Sequence variants of a nanobody against the ApaG domain of F-box only protein 3

The binder covered a patch of β-strands and adjoining loops on the ApaG domain of human F-box only protein 3, a surface that mixes hydrophobic side chains with charged ones. All structures and effects on binding described here were computed by a predictive model, and none was measured in the laboratory.

Target sequence: VATTGDITVSVSTSFLPELSSVHPPHYFFTYRIRIEMSKDALPEKACQLDSRYWRITNAKGDVEEVQGPGVVGEFPIISPGRVYEYTSCTTFSTTSGYMEGYYTFHFLYFKDKIFNVAIPRFHMACPTFRV

Starting nanobody (VHH): QVQLVESGGGLVQPGGSLRLSCAASGFPVDDEDVYGLGWFRQAPGQGLEAVAAIRRIGNSIYYADSVKGRFTISRDNSKNTLYLQMNSLRAEDTAVYYCAAFIRQKYSPSLYTPYWGQGTLVTVSS

A model of the two together, with the target as the first chain:
Amino acid sequence: VATTGDITVSVSTSFLPELSSVHPPHYFFTYRIRIEMSKDALPEKACQLDSRYWRITNAKGDVEEVQGPGVVGEFPIISPGRVYEYTSCTTFSTTSGYMEGYYTFHFLYFKDKIFNVAIPRFHMACPTFRV
Amino acid sequence: QVQLVESGGGLVQPGGSLRLSCAASGFPVDDEDVYGLGWFRQAPGQGLEAVAAIRRIGNSIYYADSVKGRFTISRDNSKNTLYLQMNSLRAEDTAVYYCAAFIRQKYSPSLYTPYWGQGTLVTVSS
Repeated sequence: VATTGDITVSVSTSFLPELSSVHPPHYFFTYRIRIEMSKDALPEKACQLDSRYWRITNAKGDVEEVQGPGVVGEFPIISPGRVYEYTSCTTFSTTSGYMEGYYTFHFLYFKDKIFNVAIPRFHMACPTFRV
Repeated sequence: QVQLVESGGGLVQPGGSLRLSCAASGFPVDDEDVYGLGWFRQAPGQGLEAVAAIRRIGNSIYYADSVKGRFTISRDNSKNTLYLQMNSLRAEDTAVYYCAAFIRQKYSPSLYTPYWGQGTLVTVSS
């Protein structure tokens, strides 16, 4: 969980053994992101997500960086009391890894004003896997 | 626009058979960006359970232990359709069955978006 101004980002993860492989090693995870703005935020804080940035690191220290528009093909508007959730998936060649990054938003009423919202580092690890 | 539409559910007696279909549109089911295609189910009051999946990695098929030997997953690329043949059905197979596809995101070699159908109800009851 990380809070930037009035926006809080929460993450939950799951391992999917049904989509994973040991030989060759491919470990498949889902992550669910919750983006919410405090109901007490001023109405002028309403904003729209423009892009995401990810830094994805496996247990060997290999790093992938991802920069792209929106999330899952959407550009959600976040306003006071709004909660937006989405699910995505990642793979690692190692049994564990982590992700971190930020979203870039602009204010709806001040479209030239942009800001970043932190995505807290979250770890994913395969439990004992006997395939 | 990625879309998955399940069909073939219904009421069947224990020991019976059903074949579920999942018609895909907006992507070829054999596309290299499709990491996996699968069937998941949710029984009343239970969480989601993976039933069977075709995985690109290792060119392999997964079955849950509870369905091995009874269920067969298959894909027909010419009809862009995923199938689940369910034989020797039992009362515990009663659930809503969902088709899923896990498709690589345009901006990353390792990130995938899950897509789900609406589900089709299978009831196994005498």

Residues are numbered sequentially along each chain, not by an antibody scheme. In the starting design, CDR1 and CDR2 met the target between Glu18 and Phe28. CDR3 lay against the strands carrying target Arg52, Ile56, Glu64, Val66 and Thr87 to Thr91. Each design was compared with the baseline, the best sequence up to that point, and all mutations were in the binder.

Design 1. With Tyr107→Trp, the modelled complex seemed about as tightly bound as the start. The larger ring at this CDR3 position rested on target Gly68 and Pro69, as tyrosine had, so its extra surface apparently found no new partner. The mutation was not kept.

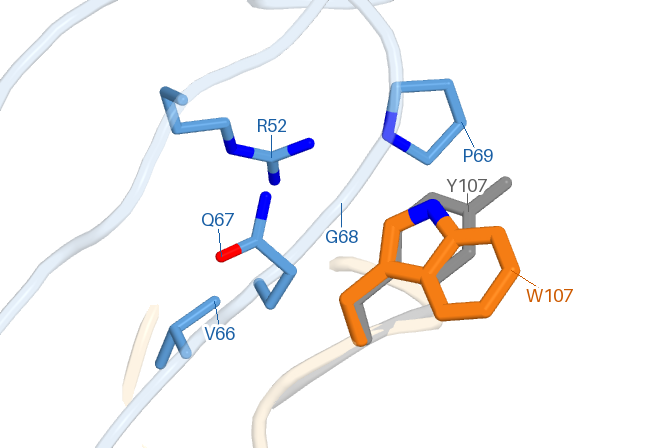
Tyr107→Trp near target Gly68 and Pro69, with the old side chain in gray, the new one in orange and target residues in blue. Only one of the repeated predictions is pictured each time, with dashes for its possible hydrogen bonds; the text follows the consensus of the predictions, so the two can differ.

Design 2. Tyr62→Asn + Tyr112→Leu was examined, and predicted binding was essentially unaffected. In CDR2, Asn62 stayed against target Glu18 and added a hydrogen bond to its backbone. In CDR3, Leu112 kept contact with target Phe28 and traded Thr91 for Cys89. Its main-chain hydrogen bonds to target Ser88 and Cys89 survived, which may explain why losing the ring was tolerated. The start remained the baseline.

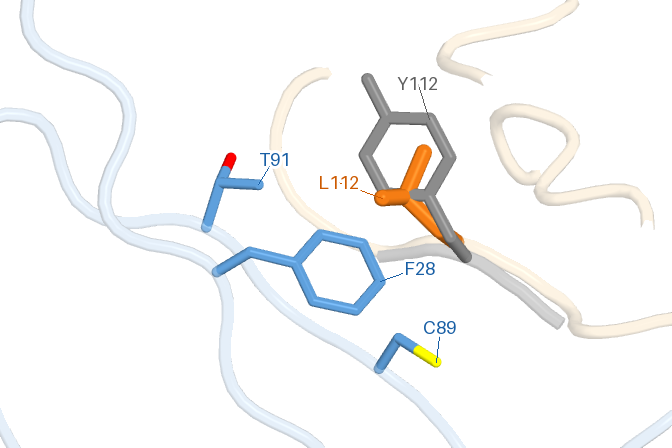
Tyr112→Leu with target Phe28, Cys89 and Thr91.

Design 3. In the computed complex, the Pro109→His variant bound about as favorably as the baseline. Both CDR3 residues touched target Glu64, and histidine, which has the backbone NH that proline lacks, also formed a main-chain hydrogen bond to it. Binder Gln105 lost its hydrogen bond to target Arg52, possibly offsetting the gain. Proline was retained.

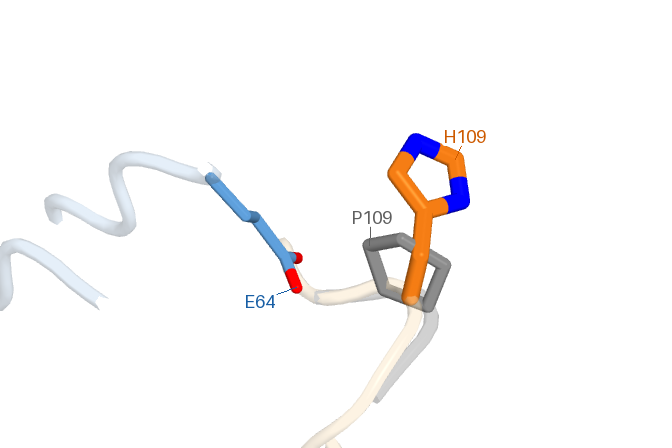
Pro109→His beside target Glu64.

Design 4. Given Leu111→Val, predicted binding dropped. Leucine in CDR3 had nestled against target Ile56, Val66 and Thr90. Valine, one carbon shorter, lost Val66 and only grazed the other two and a few nearby target residues. It probably lacked the reach to fill this largely hydrophobic site, and was rejected.

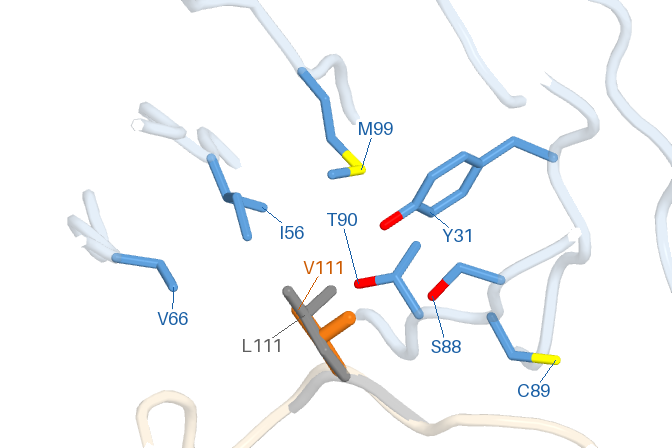
Leu111→Val among target Tyr31, Ile56, Val66 and Thr90.

Design 5. Arg55→Ile + Ile57→Val was predicted to be a slight improvement. In CDR2, Ile55 gave up arginine's hydrogen bonds to the backbone of target Glu18 and Ser20 but stayed against Leu19. Val57 retained target Pro24 and His26 and lost Ser21. A compact nonpolar residue may suit the target leucine better than a flexible charged one, but the contacts alone did not explain the gain, and neither mutation was tested separately. Both entered the baseline.

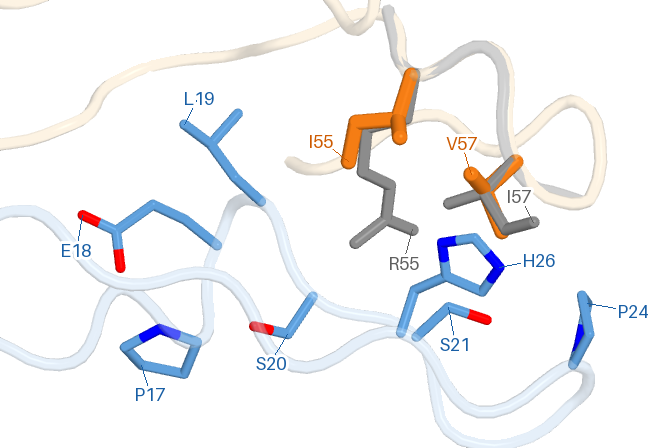
Arg55→Ile + Ile57→Val along target Glu18, Leu19, Ser20, Pro24 and His26.

Design 6. With Tyr35→Thr + Ile55→Met + Leu111→Ile, the modelled complex seemed far more loosely bound. In CDR1, Tyr35 had hydrogen-bonded to the backbone of target Leu19 and touched Leu19, Phe28 and Thr91, whereas threonine reached only Phe28. Met55 preserved the contact with target Leu19. Ile111 kept target Ile56 but exchanged Val66 and Thr90 for Trp54. The missing phenol ring and the altered branching at position 111 were both plausible causes, though they could not be separated. None of the three was kept.

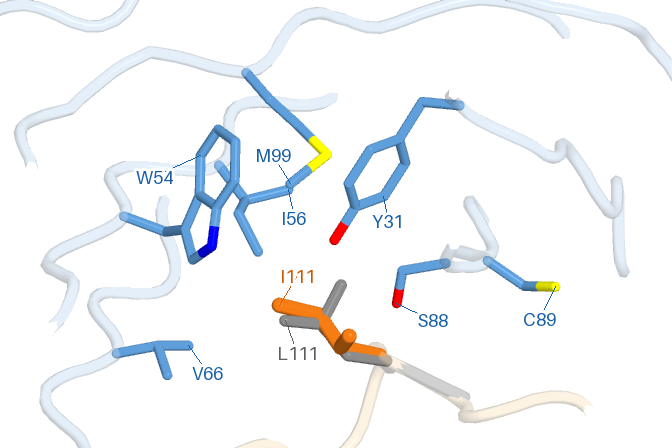
Leu111→Ile with target Trp54, Ile56 and Val66.

Design 7. Lys106→Pro was examined and left predicted binding about the same. Lysine at this CDR3 position had no consistent target contact, and proline merely brushed target Arg52, suggesting a site peripheral to the interface. The baseline was unchanged.

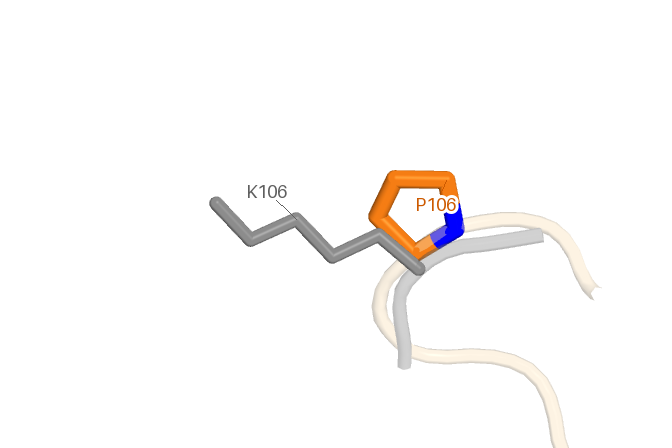
Lys106→Pro, with no target residue near enough to be drawn.

Design 8. In the computed complex, the Pro109→Arg variant bound more favorably than the baseline. Arginine kept the contact with target Glu64, and the backbones of binder Arg109 and Ser110 each gained a hydrogen bond to that residue. Histidine had made the same bond from position 109 without benefit, although on an earlier baseline. Arginine's positive charge near the acidic glutamate may therefore have contributed, though no salt bridge was seen. Arg109 was carried forward.

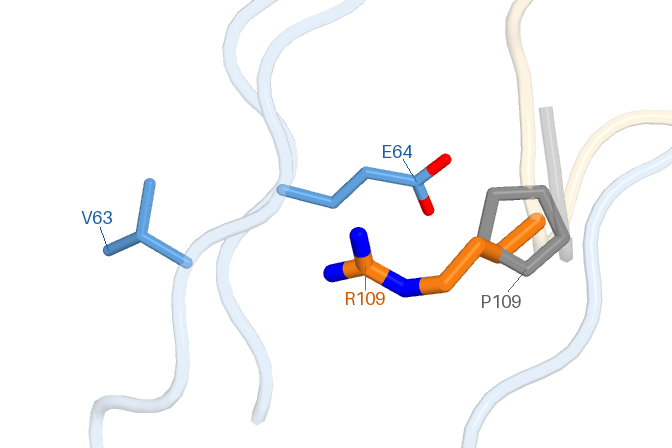
Pro109→Arg beside target Val63 and Glu64.

Design 9. Given Val29→Ile + Arg109→Pro, predicted binding fell slightly. Neither residue at CDR1 position 29 engaged the target consistently. Restoring proline removed the main-chain hydrogen bonds from binder positions 109 and 110 to target Glu64. In light of design 8, the reversion was the likelier cause, and the baseline stood.

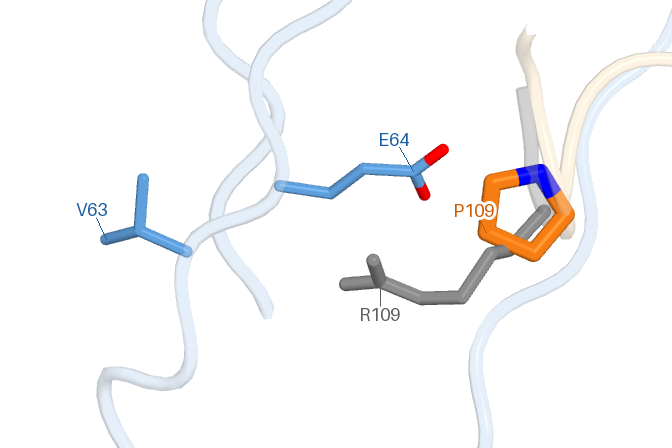
Arg109→Pro beside target Val63 and Glu64.

Design 10. Tyr107→Thr was predicted to make little difference. The tyrosine ring had leaned on target Pro69, whereas threonine made only glancing contacts with target Arg52, Glu64, Val66 and Gln67. The ring thus appeared to contribute little. Threonine was not adopted.

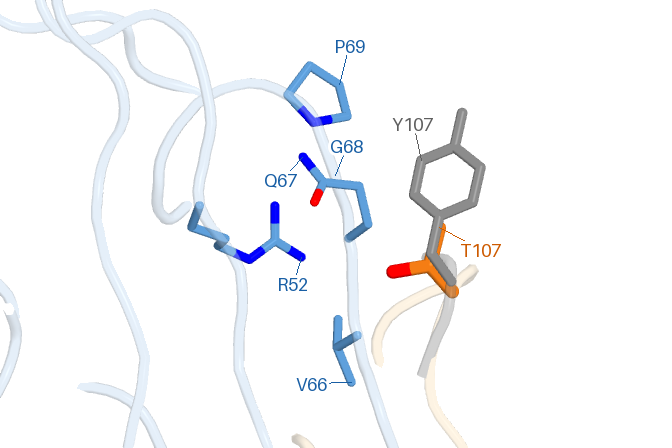
Tyr107→Thr near target Arg52, Val66, Gln67 and Pro69.

Design 11. With Val57→Arg + Arg109→Asn + Tyr112→Met, the modelled complex seemed more loosely bound. Arg57 held target His26 but lost Pro24. Asn109 kept the main-chain bond to target Glu64 without arginine's packing or charge. Met112 retained its backbone bonds and touched more target residues (Phe28, Cys89 and Thr90 as well as Thr91), while binder Tyr35 stopped packing against target Leu19. The losses presumably outweighed the additions, but no single mutation could be blamed. All three were discarded.

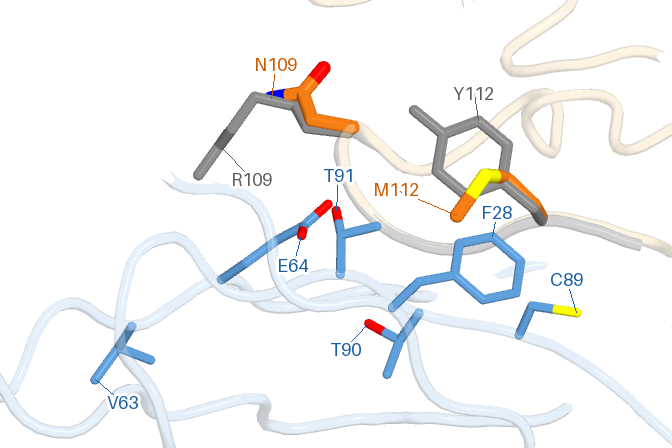
Arg109→Asn + Tyr112→Met with target Phe28, Glu64, Cys89 and Thr91.

Design 12. Tyr107→Val was examined, and computed binding was largely unaffected. Valine settled against target Val66 and Gly68 in place of Pro69, apparently an even exchange. Binder Ser110 lost its backbone bond to target Glu64 at no evident cost. The baseline was retained.

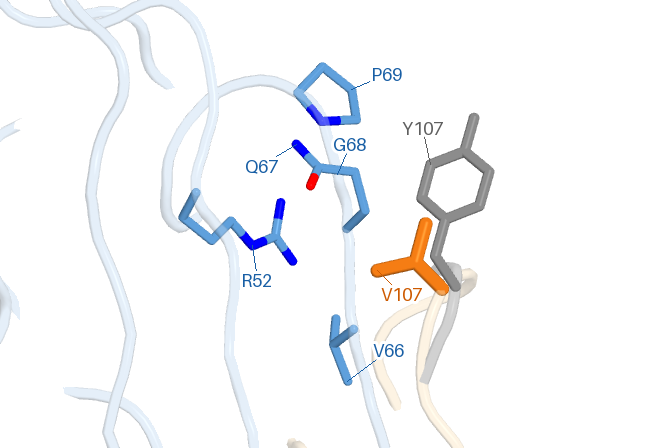
Tyr107→Val near target Val66, Gly68 and Pro69.

Design 13. In the predicted complex, the Tyr107→Leu variant bound about as favorably as the baseline. Leucine left target Pro69 and only skimmed Val66, again suggesting that close packing at this position mattered little. It was not carried forward.

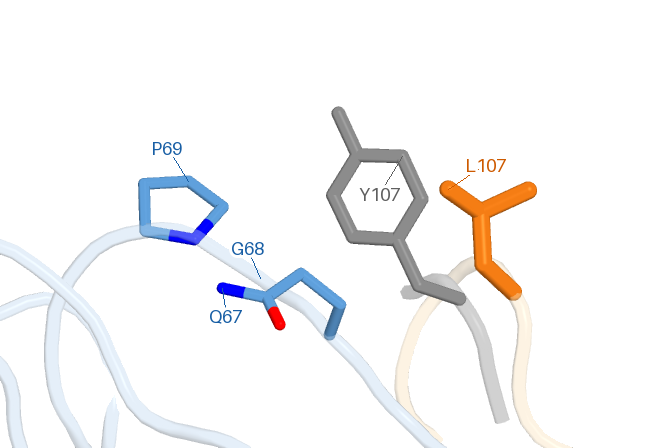
Tyr107→Leu near target Gln67, Gly68 and Pro69.

Design 14. Given Tyr107→Gly + Ser108→Ala + Tyr112→Phe, predicted binding rose slightly. Within CDR3, Gly107 gave up target Pro69 for a faint contact with Val66, and Ala108 lay against target Val66 as serine had. Phe112 preserved the backbone bonds to target Ser88 and Cys89 and the contact with Thr91. Removing hydroxyl groups may have suited the partly nonpolar surface, but the contacts offered no clear explanation, and no mutation could be credited alone. All three were kept.

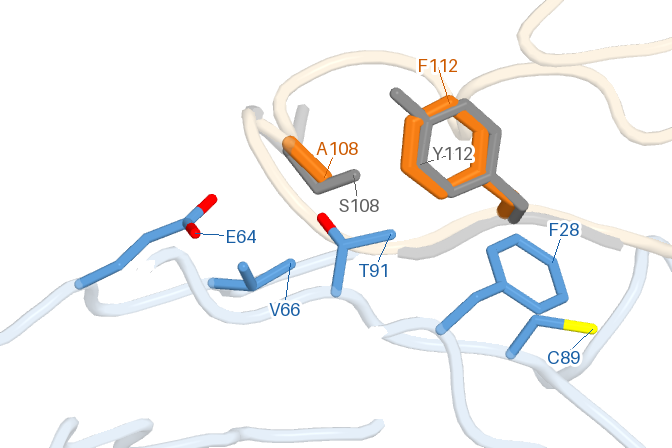
Ser108→Ala + Tyr112→Phe with target Phe28, Val66, Cys89 and Thr91.

Design 14 was the best overall, with a confidently modelled interface and predicted binding far better than that of the start. It carried Arg55→Ile + Ile57→Val + Tyr107→Gly + Ser108→Ala + Pro109→Arg + Tyr112→Phe.

Final sequence: QVQLVESGGGLVQPGGSLRLSCAASGFPVDDEDVYGLGWFRQAPGQGLEAVAAIIRVGNSIYYADSVKGRFTISRDNSKNTLYLQMNSLRAEDTAVYYCAAFIRQKGARSLFTPYWGQGTLVTVSS

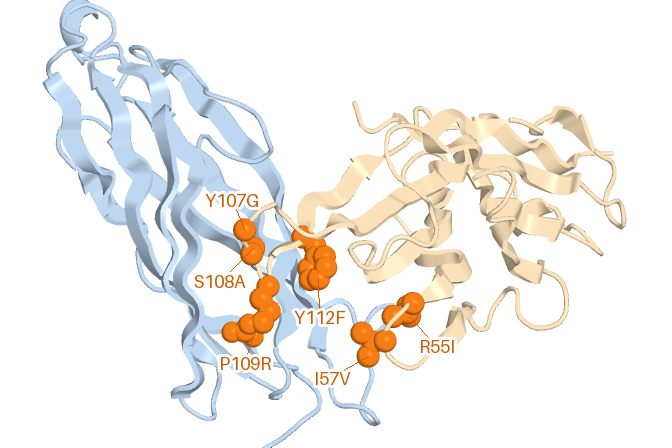
The whole final complex, with the target in pale blue, the binder in pale orange and side chains that differ from the start as orange spheres.

The predictions favored a binder whose CDR3 main chain paired with a target strand, Ser110 with target Thr91 and residue 112 with target Cys89. The latter pairing survived every side chain tried at 112, with phenylalanine in the best design. Single mutations gave the clearest preferences: arginine over proline at 109, beside target Glu64, and leucine over valine at 111, against target Ile56 and Val66. Binder Phe102, on target Leu19, Phe28 and Cys89, and binder Gln105, hydrogen-bonded to target Arg52 and Ser88, also formed part of the interface but were never varied.

On the evidence of combined mutations, the predictions also favored Tyr35, whose ring and hydroxyl spanned target Leu19 and Phe28, and compact nonpolar residues at binder positions 55 and 57. Changes at 106 or 107 alone made little difference. The changes to avoid were shortening Leu111 and, less certainly, replacing it with isoleucine, trimming Tyr35 or giving up Arg109.